# Reading an antibody interface on SMI1-KNR4

A glutamate on a loop of the target, the SMI1-KNR4 cell-wall protein from Bacillales, meets the starting antibody Fv through a salt bridge and hydrogen bonds to both side chain and backbone. All structures and binding outcomes here are computed, not measured.

Target: MKDIINLIYGGKPGVDEETLNTTENSLGASFPSQYKELVKLINNCEIGEWIFYPIKDPKNIRKTWDDIVRNNQPSVRFTHIPEDLIQFAENGTGNKLCFKINNNKMEEAIYFWDCETGLTEKIADNLKQFIQQEYELDNEVDLDDE

Starting design: VH: QVQLQESGAEVMKPGASVKISCKATGYITPNLYIEWMKQRPGGGLEYIGEILVNTGAAYYNEKFKGKATFTADTSSNTAYMQLSSLTSEDSAVYYCARYVNSELYWGQGTTLTVSS VL: DIELTQSPATLSVTPGDSVSLSCRASQSVSKALHWYQQKSHEPPRLLIKYASTLESGIPSRFSGSGSGTDFTLSINSVETEDFGMYFCGQSTQLPVTFGGGTKLEIK

A model of the two together, with the target as the first chain:
């Protein structure tokens, strides 16, 4: 995770293991290992167009109040996002990035929920791969010169 | 494999209360969201609200606040809806529904008849 | 609350006809408009989500179009199993709301 941290901007101080465990208990599932690595380094980060929901941090409640648990409650959930998805990031269009729950664990794969179609699509095998893909798209490299 | 089993039909007198159950079986996740809908004879669907069974967190359509109360039993994966102060306007079929694996699943419906 | 107005209230057709059902929203719902079929004594069935995305297992003779406030469900070459009630519903904001329905019946 540290080897790609320079692709990440914005955010709040990282959270400790106890804070992360509290959030996992509230969601009823454990986070992917790469996501846990990320949020221990930087919370509420921005990657490409995506803003990651914060982990609620007792040391910074005022700035982490709109957290991942809140954004997965019935009162803020749209009826047609499948219940086995945990949304962890948004981009201001209504689209979501999600983890899929399997046996009380969130899978490493990154899913995109499309608010225009209602469809879910796997877009990366894990968070590091997703971050690399976003870096490549953000740079808009002209590969024809290679 | 995914199923929602609602409690059986009810015939009630005005002023009574009734509790309708919706039990989820098959594929169960920690995020078991149960939605509740009302359908009067010849009428369209009305959304009552929803509950997250794991935490008891709920949303109510304002129209049904004071009429409907949601509860849940996490150990049995069962959501409950209580309807209070029954009138003839509450006579309807009540559905529970669940959206999982990109599919919408419905209970079979619970028919409530309120008559003197 | 967002009101959904469906028209016509009833369509009487012969199997093989092609039909269109209208749903009009009182304010924009973007693409968050869904179509349901309900046969007698059955729960509703989701046909189309997000205006035009066909649900798994739904025949391709069903299609949807629209965005914002005006939406259409089309059925090419109606089959006998298609008769029943059709509802639209919106999920752009809470509370979720539904149209009054269009009855598709045999002529």
């Amino acid at each position: 995770m540290k080897d790609i941290i320079n692709l990440i901007y914005g955010g709040k101080p990282g959270v400790d293991e106890e804070t992360l465990n509290t959030t996992e208990n509230s969601l009823g599932a454990s986070f992917p290992s790469q996501y846990k690595e990320l949020v221990k380094l930087i919370n509420n980060c921005e990657i490409g167009e995506w803003i990651f929901y914060p982990i609620k941090d007792p040391k910074n409640i005022r700035k982490t109040w709109d957290d991942i648990v809140r954004n997965n409650q019935p009162s803020v959930r749209f009826t047609h996002i499948p219940e086995d998805l945990i949304q962890f990031a948004e981009n201001g269009t209504g689209n979501k990035l999600c983890f899929k729950i399997n046996n009380n664990k969130m899978e490493e794969a990154i899913y995109f929920w499309d608010c225009e179609t209602g469809l879910t699509e796997k877009i990366a095998d894990n968070l590091k791969q997703f971050i690399q893909q976003e870096y490549e798209l953000d740079n808009e490299v002209d590969l024809d010169d290679e | 494999q995914v199923q929602l089993q609602e409690s059986g039909a009810e015939v009630m007198k005005p002023g009574a209360s009734v509790k309708i159950s919706c039990k989820a079986t098959g594929y169960i996740t920690p995020n078991l969201y149960i939605e509740w809908m009302k359908q009067r004879p010849g009428g369209g669907l009305e959304y009552i609200g929803e509950i997250l069974v794991n935490t008891g967190a709920a949303y109510y359509n304002e129209k049904f606040k004071g009429k409907a109360t949601f509860t849940a039993d996490t150990s049995s994966n069962t959501a409950y809806m209580q309807l209070s102060s029954l009138t003839s306007e509450d006579s309807a079929v009540y559905y529970c529904a669940r959206y999982v694996n990109s599919e919408l699943y419905w209970g079979q419906g619970t028919t409530l008849t309120v008559s003197s | 609350d967002i009101e959904l107005t469906q028209s016509p209230a009833t369509l009487s057709v012969t199997p093989g006809d092609s039909v269109s059902l209208s749903c009009r929203a009182s304010q924009s719902v973007s693409k968050a408009l869904h179509w349901y079929q309900q046969k007698s004594h059955e729960p509703p069935r989701l046909l189309i989500k997000y205006a035009s995305t066909l649900e798994s297992g739904i025949p391709s003779r069903f299609s949807g179009s629209g965005s914002g406030t005006d939406f259409t469900l089309s059925i090419n070459s109606v089959e006998t199993e298609d008769f029943g009630m059709y509802f639209c519903g919106q999920s752009t904001q809470l509370p979720v709301t539904f149209g009054g329905g269009t009855k598709l019946e045999i002529k």

Numbering is sequential along each chain, not by antibody convention. Each candidate is made from and compared with the reference, the best design so far.

## 1. Light-chain L94G

Is this substitution expected to be bad news for binding?

Result: Yes, a large loss is predicted. In CDR-L3, Leu94 rests against target Ser75; with glycine, no reliable pose emerges. Removing the side chain may cost contact and loosen the loop.

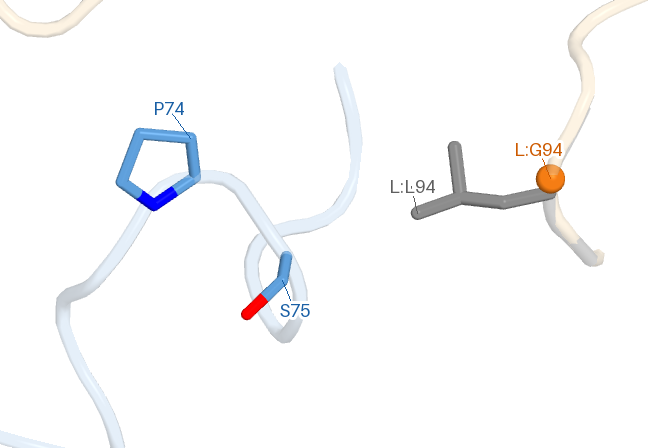
Light-chain L94G overlaid on the earlier pose near Pro74 and Ser75, with the old side chain gray, the new orange and target residues blue. Dashes in these pictures mark polar contacts in a single prediction; the text counts only contacts that most of the models share.

## 2. Heavy-chain Y33W

Predict the consequence for target engagement.

Result: Probably much weaker engagement. In CDR-H1, Tyr33 touches target Pro74, Arg77 and Glu83, hydrogen-bonding to Arg77 and the Asn72 backbone. Tryptophan leaves the placement uncertain, perhaps because its double ring is too bulky.

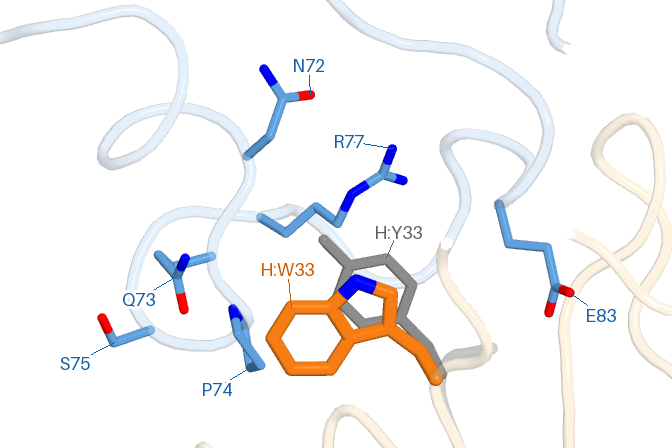
Heavy-chain Y33W overlaid on the earlier pose near target Asn72, Pro74, Arg77 and Glu83.

## 3. Heavy-chain Y33I and light-chain K49R

Is this pair likely to harm binding?

Result: No, likely neutral. Ile33 retains only target Arg77, while framework Arg49 leans on target Gly118, which lysine merely grazed. Heavy-chain contacts with target Glu83 and Asp84 appear as light-chain contacts with Glu116 and His80 vanish, so gains may offset losses. Neither substitution is kept.

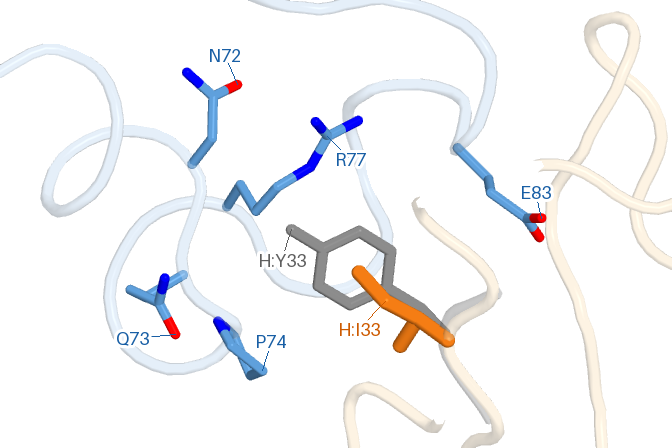
Heavy-chain Y33I near target Asn72, Pro74 and Arg77.

## 4. Light-chain T53N

What outcome for binding would you anticipate?

Result: A predicted decline. Like threonine, this CDR-L2 asparagine hydrogen-bonds to the target Thr117 backbone, but it loses Leu119, possibly for lack of threonine's methyl group. Contacts with target Asn104, Glu116 and His80 also drop away elsewhere.

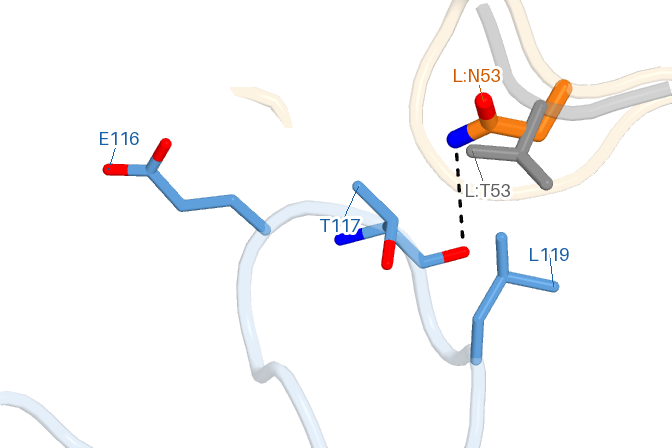
Light-chain T53N beside target Thr117 and Leu119.

## 5. Light-chain V96P

Would you expect bad news for binding?

Result: Yes, a steep predicted drop, with no dependable pose. Val96 only brushes target Thr79, so lost contact explains little. Proline may distort the CDR-L3 backbone.

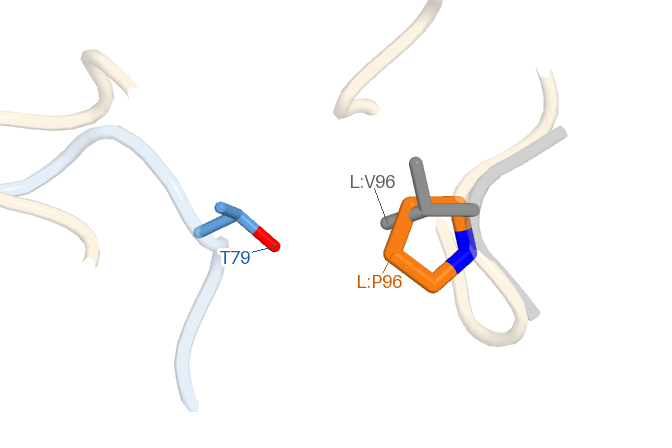
Light-chain V96P overlaid on the earlier pose near target Thr79.

## 6. Heavy-chain N101Y

Predict the effect on engagement.

Result: Probably much weaker engagement. In CDR-H3, Asn101 just reaches target Asp84. With tyrosine the antibody sits differently, the ring meeting target Asn71, Ser75 and Gln87, with a hydrogen bond to the Ser75 backbone. These new contacts apparently cannot replace the original arrangement.

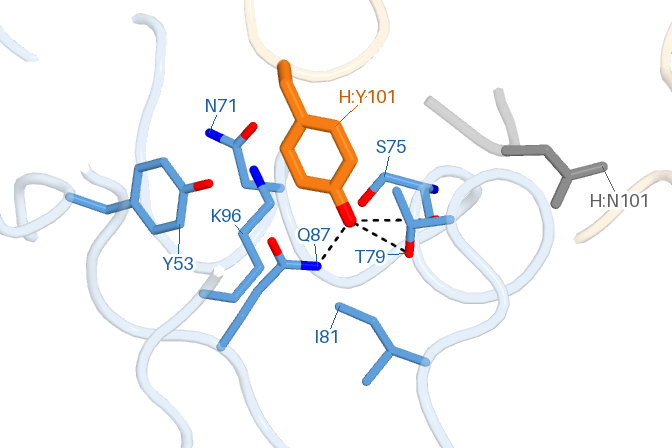
Heavy-chain N101Y near target Asn71, Ser75 and Gln87, with the old binder overlaid on the new pose.

## 7. Heavy-chain R98Y and light-chain Y50L

Are these substitutions likely to harm binding?

Result: Yes, likely very harmful. Arg98 in CDR-H3 forms the salt bridge with target Glu83, and Tyr50 in CDR-L2 covers target His80, Trp113 and Cys115 through Gly118. Without that charge and that ring, no convincing complex is modelled; either loss could be responsible.

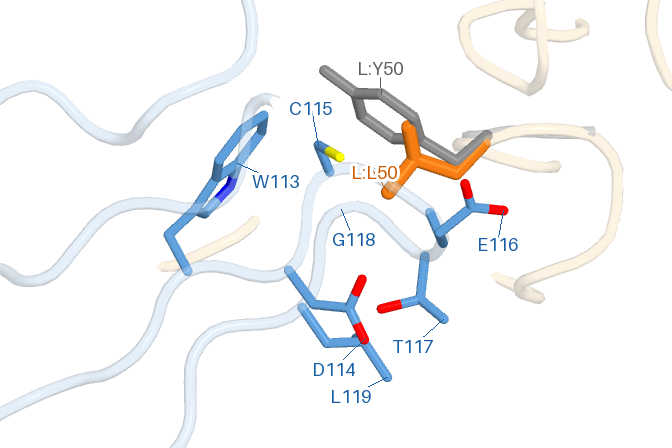
Light-chain Y50L overlaid on the earlier pose near target Trp113 through Leu119.

## 8. Heavy-chain A57T

If you tried this, what would you anticipate?

Result: Essentially no predicted change. Both residues touch target Pro74 from CDR-H2, suggesting spare room but nothing to gain. Heavy-chain Pro30 loses target Asn104, and the reference keeps alanine.

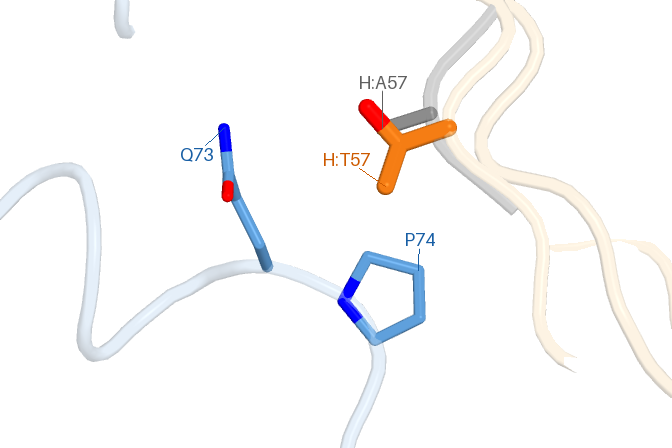
Heavy-chain A57T beside target Gln73 and Pro74.

## 9. Heavy-chain Y99S and light-chain T92V

Is this pair expected to be bad news?

Result: Yes, predicted binding falls sharply, and the pose is unresolved. Tyr99 in CDR-H3 lies along target His80, Ile81 and Pro82 and shares a backbone hydrogen bond with Glu83; Thr92 in CDR-L3 skims target Phe78. Losing the ring is the likelier cause, though it is not tested alone.

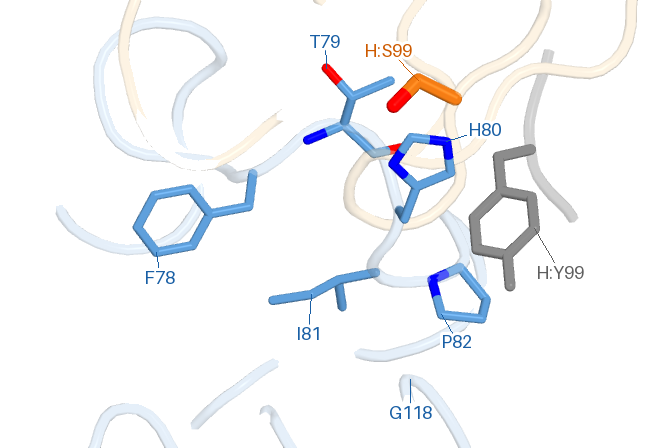
Heavy-chain Y99S overlaid on the earlier pose near target His80, Ile81 and Pro82.

## 10. Heavy-chain Y33F

Predict the consequence for engagement.

Result: Probably stronger engagement, and this candidate becomes the reference. Phe33 gives up tyrosine's hydrogen bonds and target Glu83 contact, keeps Pro74 and Arg77, and adds Gln73. The ring seems to suit this patch, while the hydroxyl may not repay the cost of shedding water.

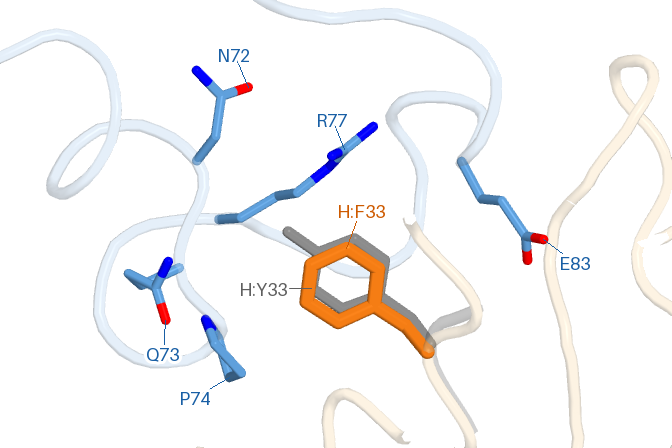
Heavy-chain Y33F beside target Gln73, Pro74 and Arg77.

## 11. Heavy-chain L52K and light-chain Y50L

Is harm to binding likely?

Result: Yes, likely harmful. Lys52 in CDR-H2 preserves leucine's contact with target Pro74 but brings charge to a nonpolar ring. Leu50 holds target Glu116 and Thr117 and gains His80, yet loses Trp113, Cys115 and Gly118. Light-chain Tyr36 also loses its hydrogen bond to target His80. Either substitution may contribute.

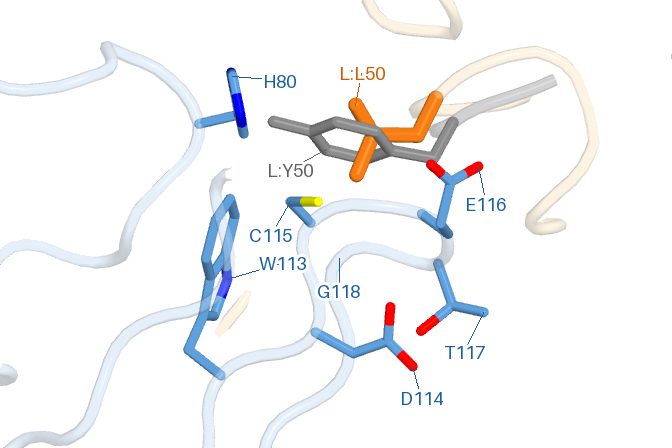
Light-chain Y50L near target His80 and Trp113 through Gly118.

## 12. Light-chain S91K

What would you anticipate for binding?

Result: A large predicted decline. Ser91 in CDR-L3 lightly touches target Phe78 and His80, and lysine yields no trustworthy pose. A long, charged side chain may not fit there.

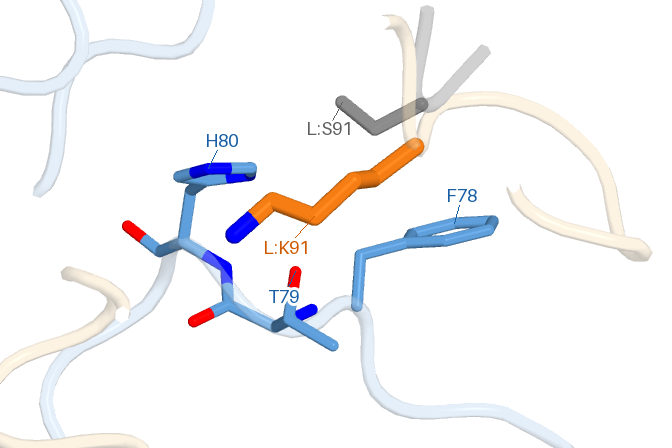
Light-chain S91K overlaid on the earlier pose near target Phe78, Thr79 and His80.

## 13. Heavy-chain Y27S and F33E

Would you expect these to be bad news?

Result: No, neither good nor bad in the prediction. In CDR-H1, Ser27 loses tyrosine's contact with target Asp84 and hydrogen bond to the Ile101 backbone. Glu33 leaves the target Pro74 patch for salt bridges with Lys12 and Lys63. The pose differs, so the tie says little about glutamate at the original site. The reference stands.

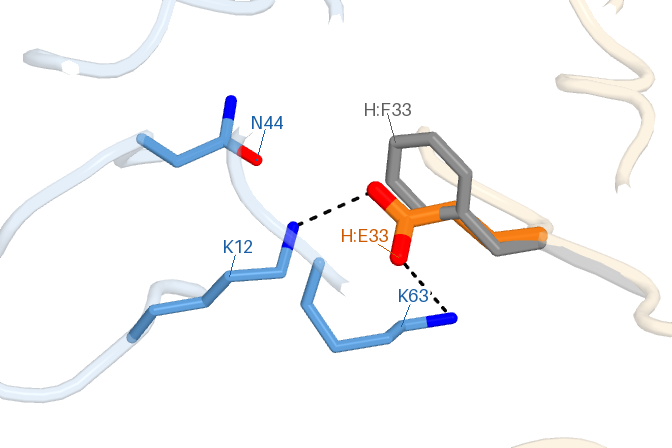
Heavy-chain F33E near target Lys12 and Lys63, with the old binder overlaid on the new pose.

## 14. Heavy-chain F33P and Y59W

Predict the effect on target engagement.

Result: Probably far weaker engagement, without a settled pose. Phe33 and Tyr59, the latter in CDR-H2, both touch target Pro74, with Tyr59 also reaching Ser75. Proline could disturb the backbone, or tryptophan could crowd the loop.

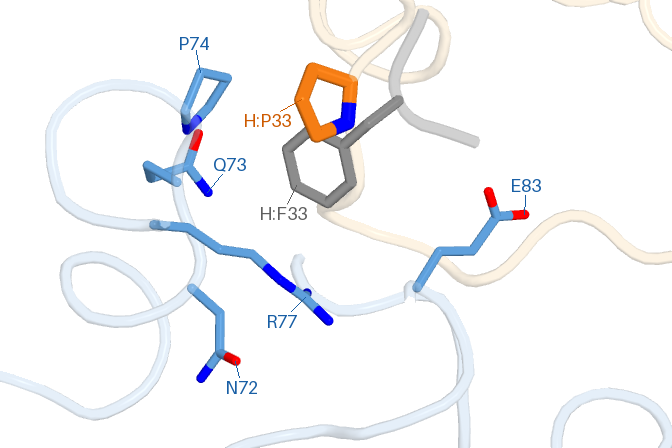
Heavy-chain F33P overlaid on the earlier pose near target Gln73, Pro74 and Arg77.

## 15. Heavy-chain N54R

Is this likely to harm binding?

Result: No, likely beneficial, and R54 joins the reference. Asn54 in CDR-H2 has no consistent partner. Arginine hydrogen-bonds to the backbone of target Asn25, Ser26 and Leu27 and lies against Leu27 and Gly28. Its positive tip plausibly caps exposed carbonyls at this helix end, outweighing lost contacts with target Ile101 and Asp84.

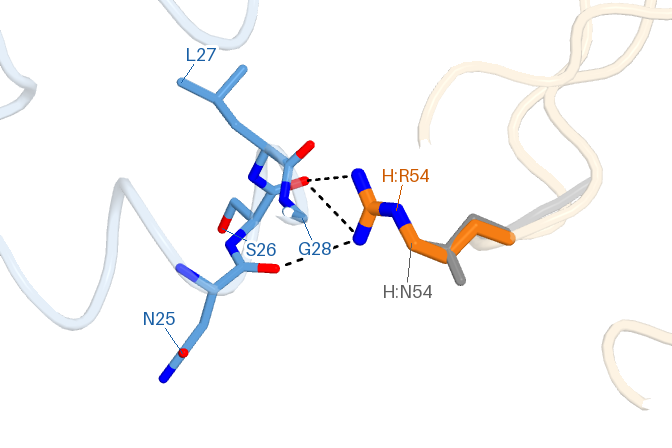
Heavy-chain N54R beside target Asn25 through Gly28.

## 16. Heavy-chain E50V and light-chain L94A

What outcome would you anticipate from this pair?

Result: A predicted improvement; both are carried forward. Val50 in CDR-H2 keeps target Pro74 contact while removing a charge beside it. Leu94 now only grazes target Ser75, whereas Ala94 meets Phe78. Unlike glycine, alanine retains a methyl group and restrains the backbone. Heavy-chain Tyr27 regains its hydrogen bond to target Ile101. Neither substitution can be credited alone.

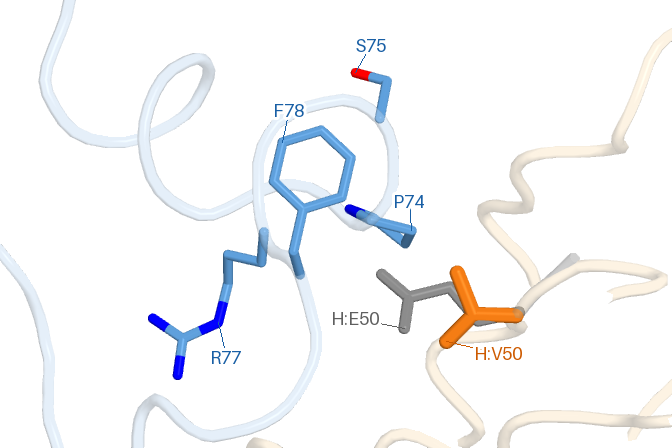
Heavy-chain E50V near target Pro74, Ser75, Arg77 and Phe78.

## 17. Heavy-chain N101F

Is this expected to be bad news for binding?

Result: No, the prediction is about level, so asparagine stays. Phe101 turns a glancing contact with target Asp84 into a closer one with a backbone hydrogen bond. Tyrosine fared far worse on an earlier reference, so bulk alone seems not to explain that loss.

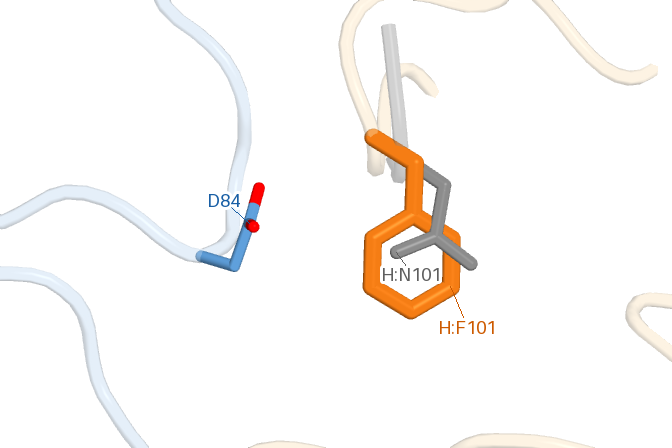
Heavy-chain N101F beside target Asp84.

## What this target wants

The best design carries heavy-chain Y33F, E50V and N54R with light-chain L94A, and is predicted to bind far better than the start.

Final design: VH: QVQLQESGAEVMKPGASVKISCKATGYITPNLFIEWMKQRPGGGLEYIGVILVRTGAAYYNEKFKGKATFTADTSSNTAYMQLSSLTSEDSAVYYCARYVNSELYWGQGTTLTVSS VL: DIELTQSPATLSVTPGDSVSLSCRASQSVSKALHWYQQKSHEPPRLLIKYASTLESGIPSRFSGSGSGTDFTLSINSVETEDFGMYFCGQSTQAPVTFGGGTKLEIK

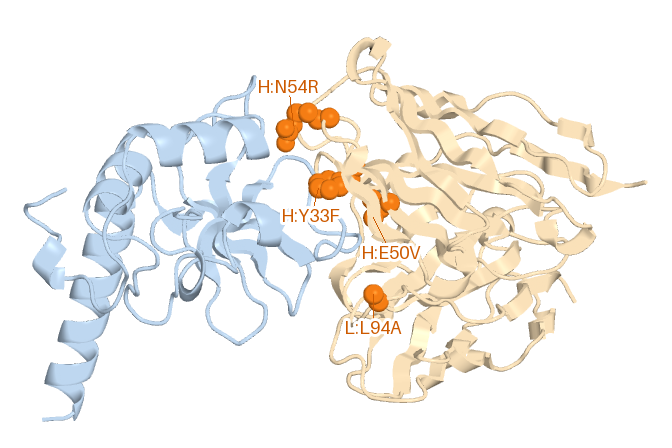
The final complex, with the target pale blue, the binder pale orange and side chains differing from the start as orange spheres.

The predictions favor surrounding target Pro74 with largely nonpolar heavy-chain residues: Phe33, Val50, Leu52, Ala57 and Tyr59. They also favor heavy-chain arginine at 54 for the target helix end. The best modelled interface retains heavy-chain Arg98 opposite target Glu83 and Tyr99 along His80 to Pro82.

On the light chain, they favor a broad ring at 50 over target Trp113 and Cys115 to Gly118, threonine at 53 by Thr117 and Leu119, and small residues at 91 and 94 near Phe78.

They disfavor tryptophan at heavy-chain 33, tyrosine at heavy-chain 101, and lysine at 91, glycine at 94 or proline at 96 in the light-chain CDR-L3.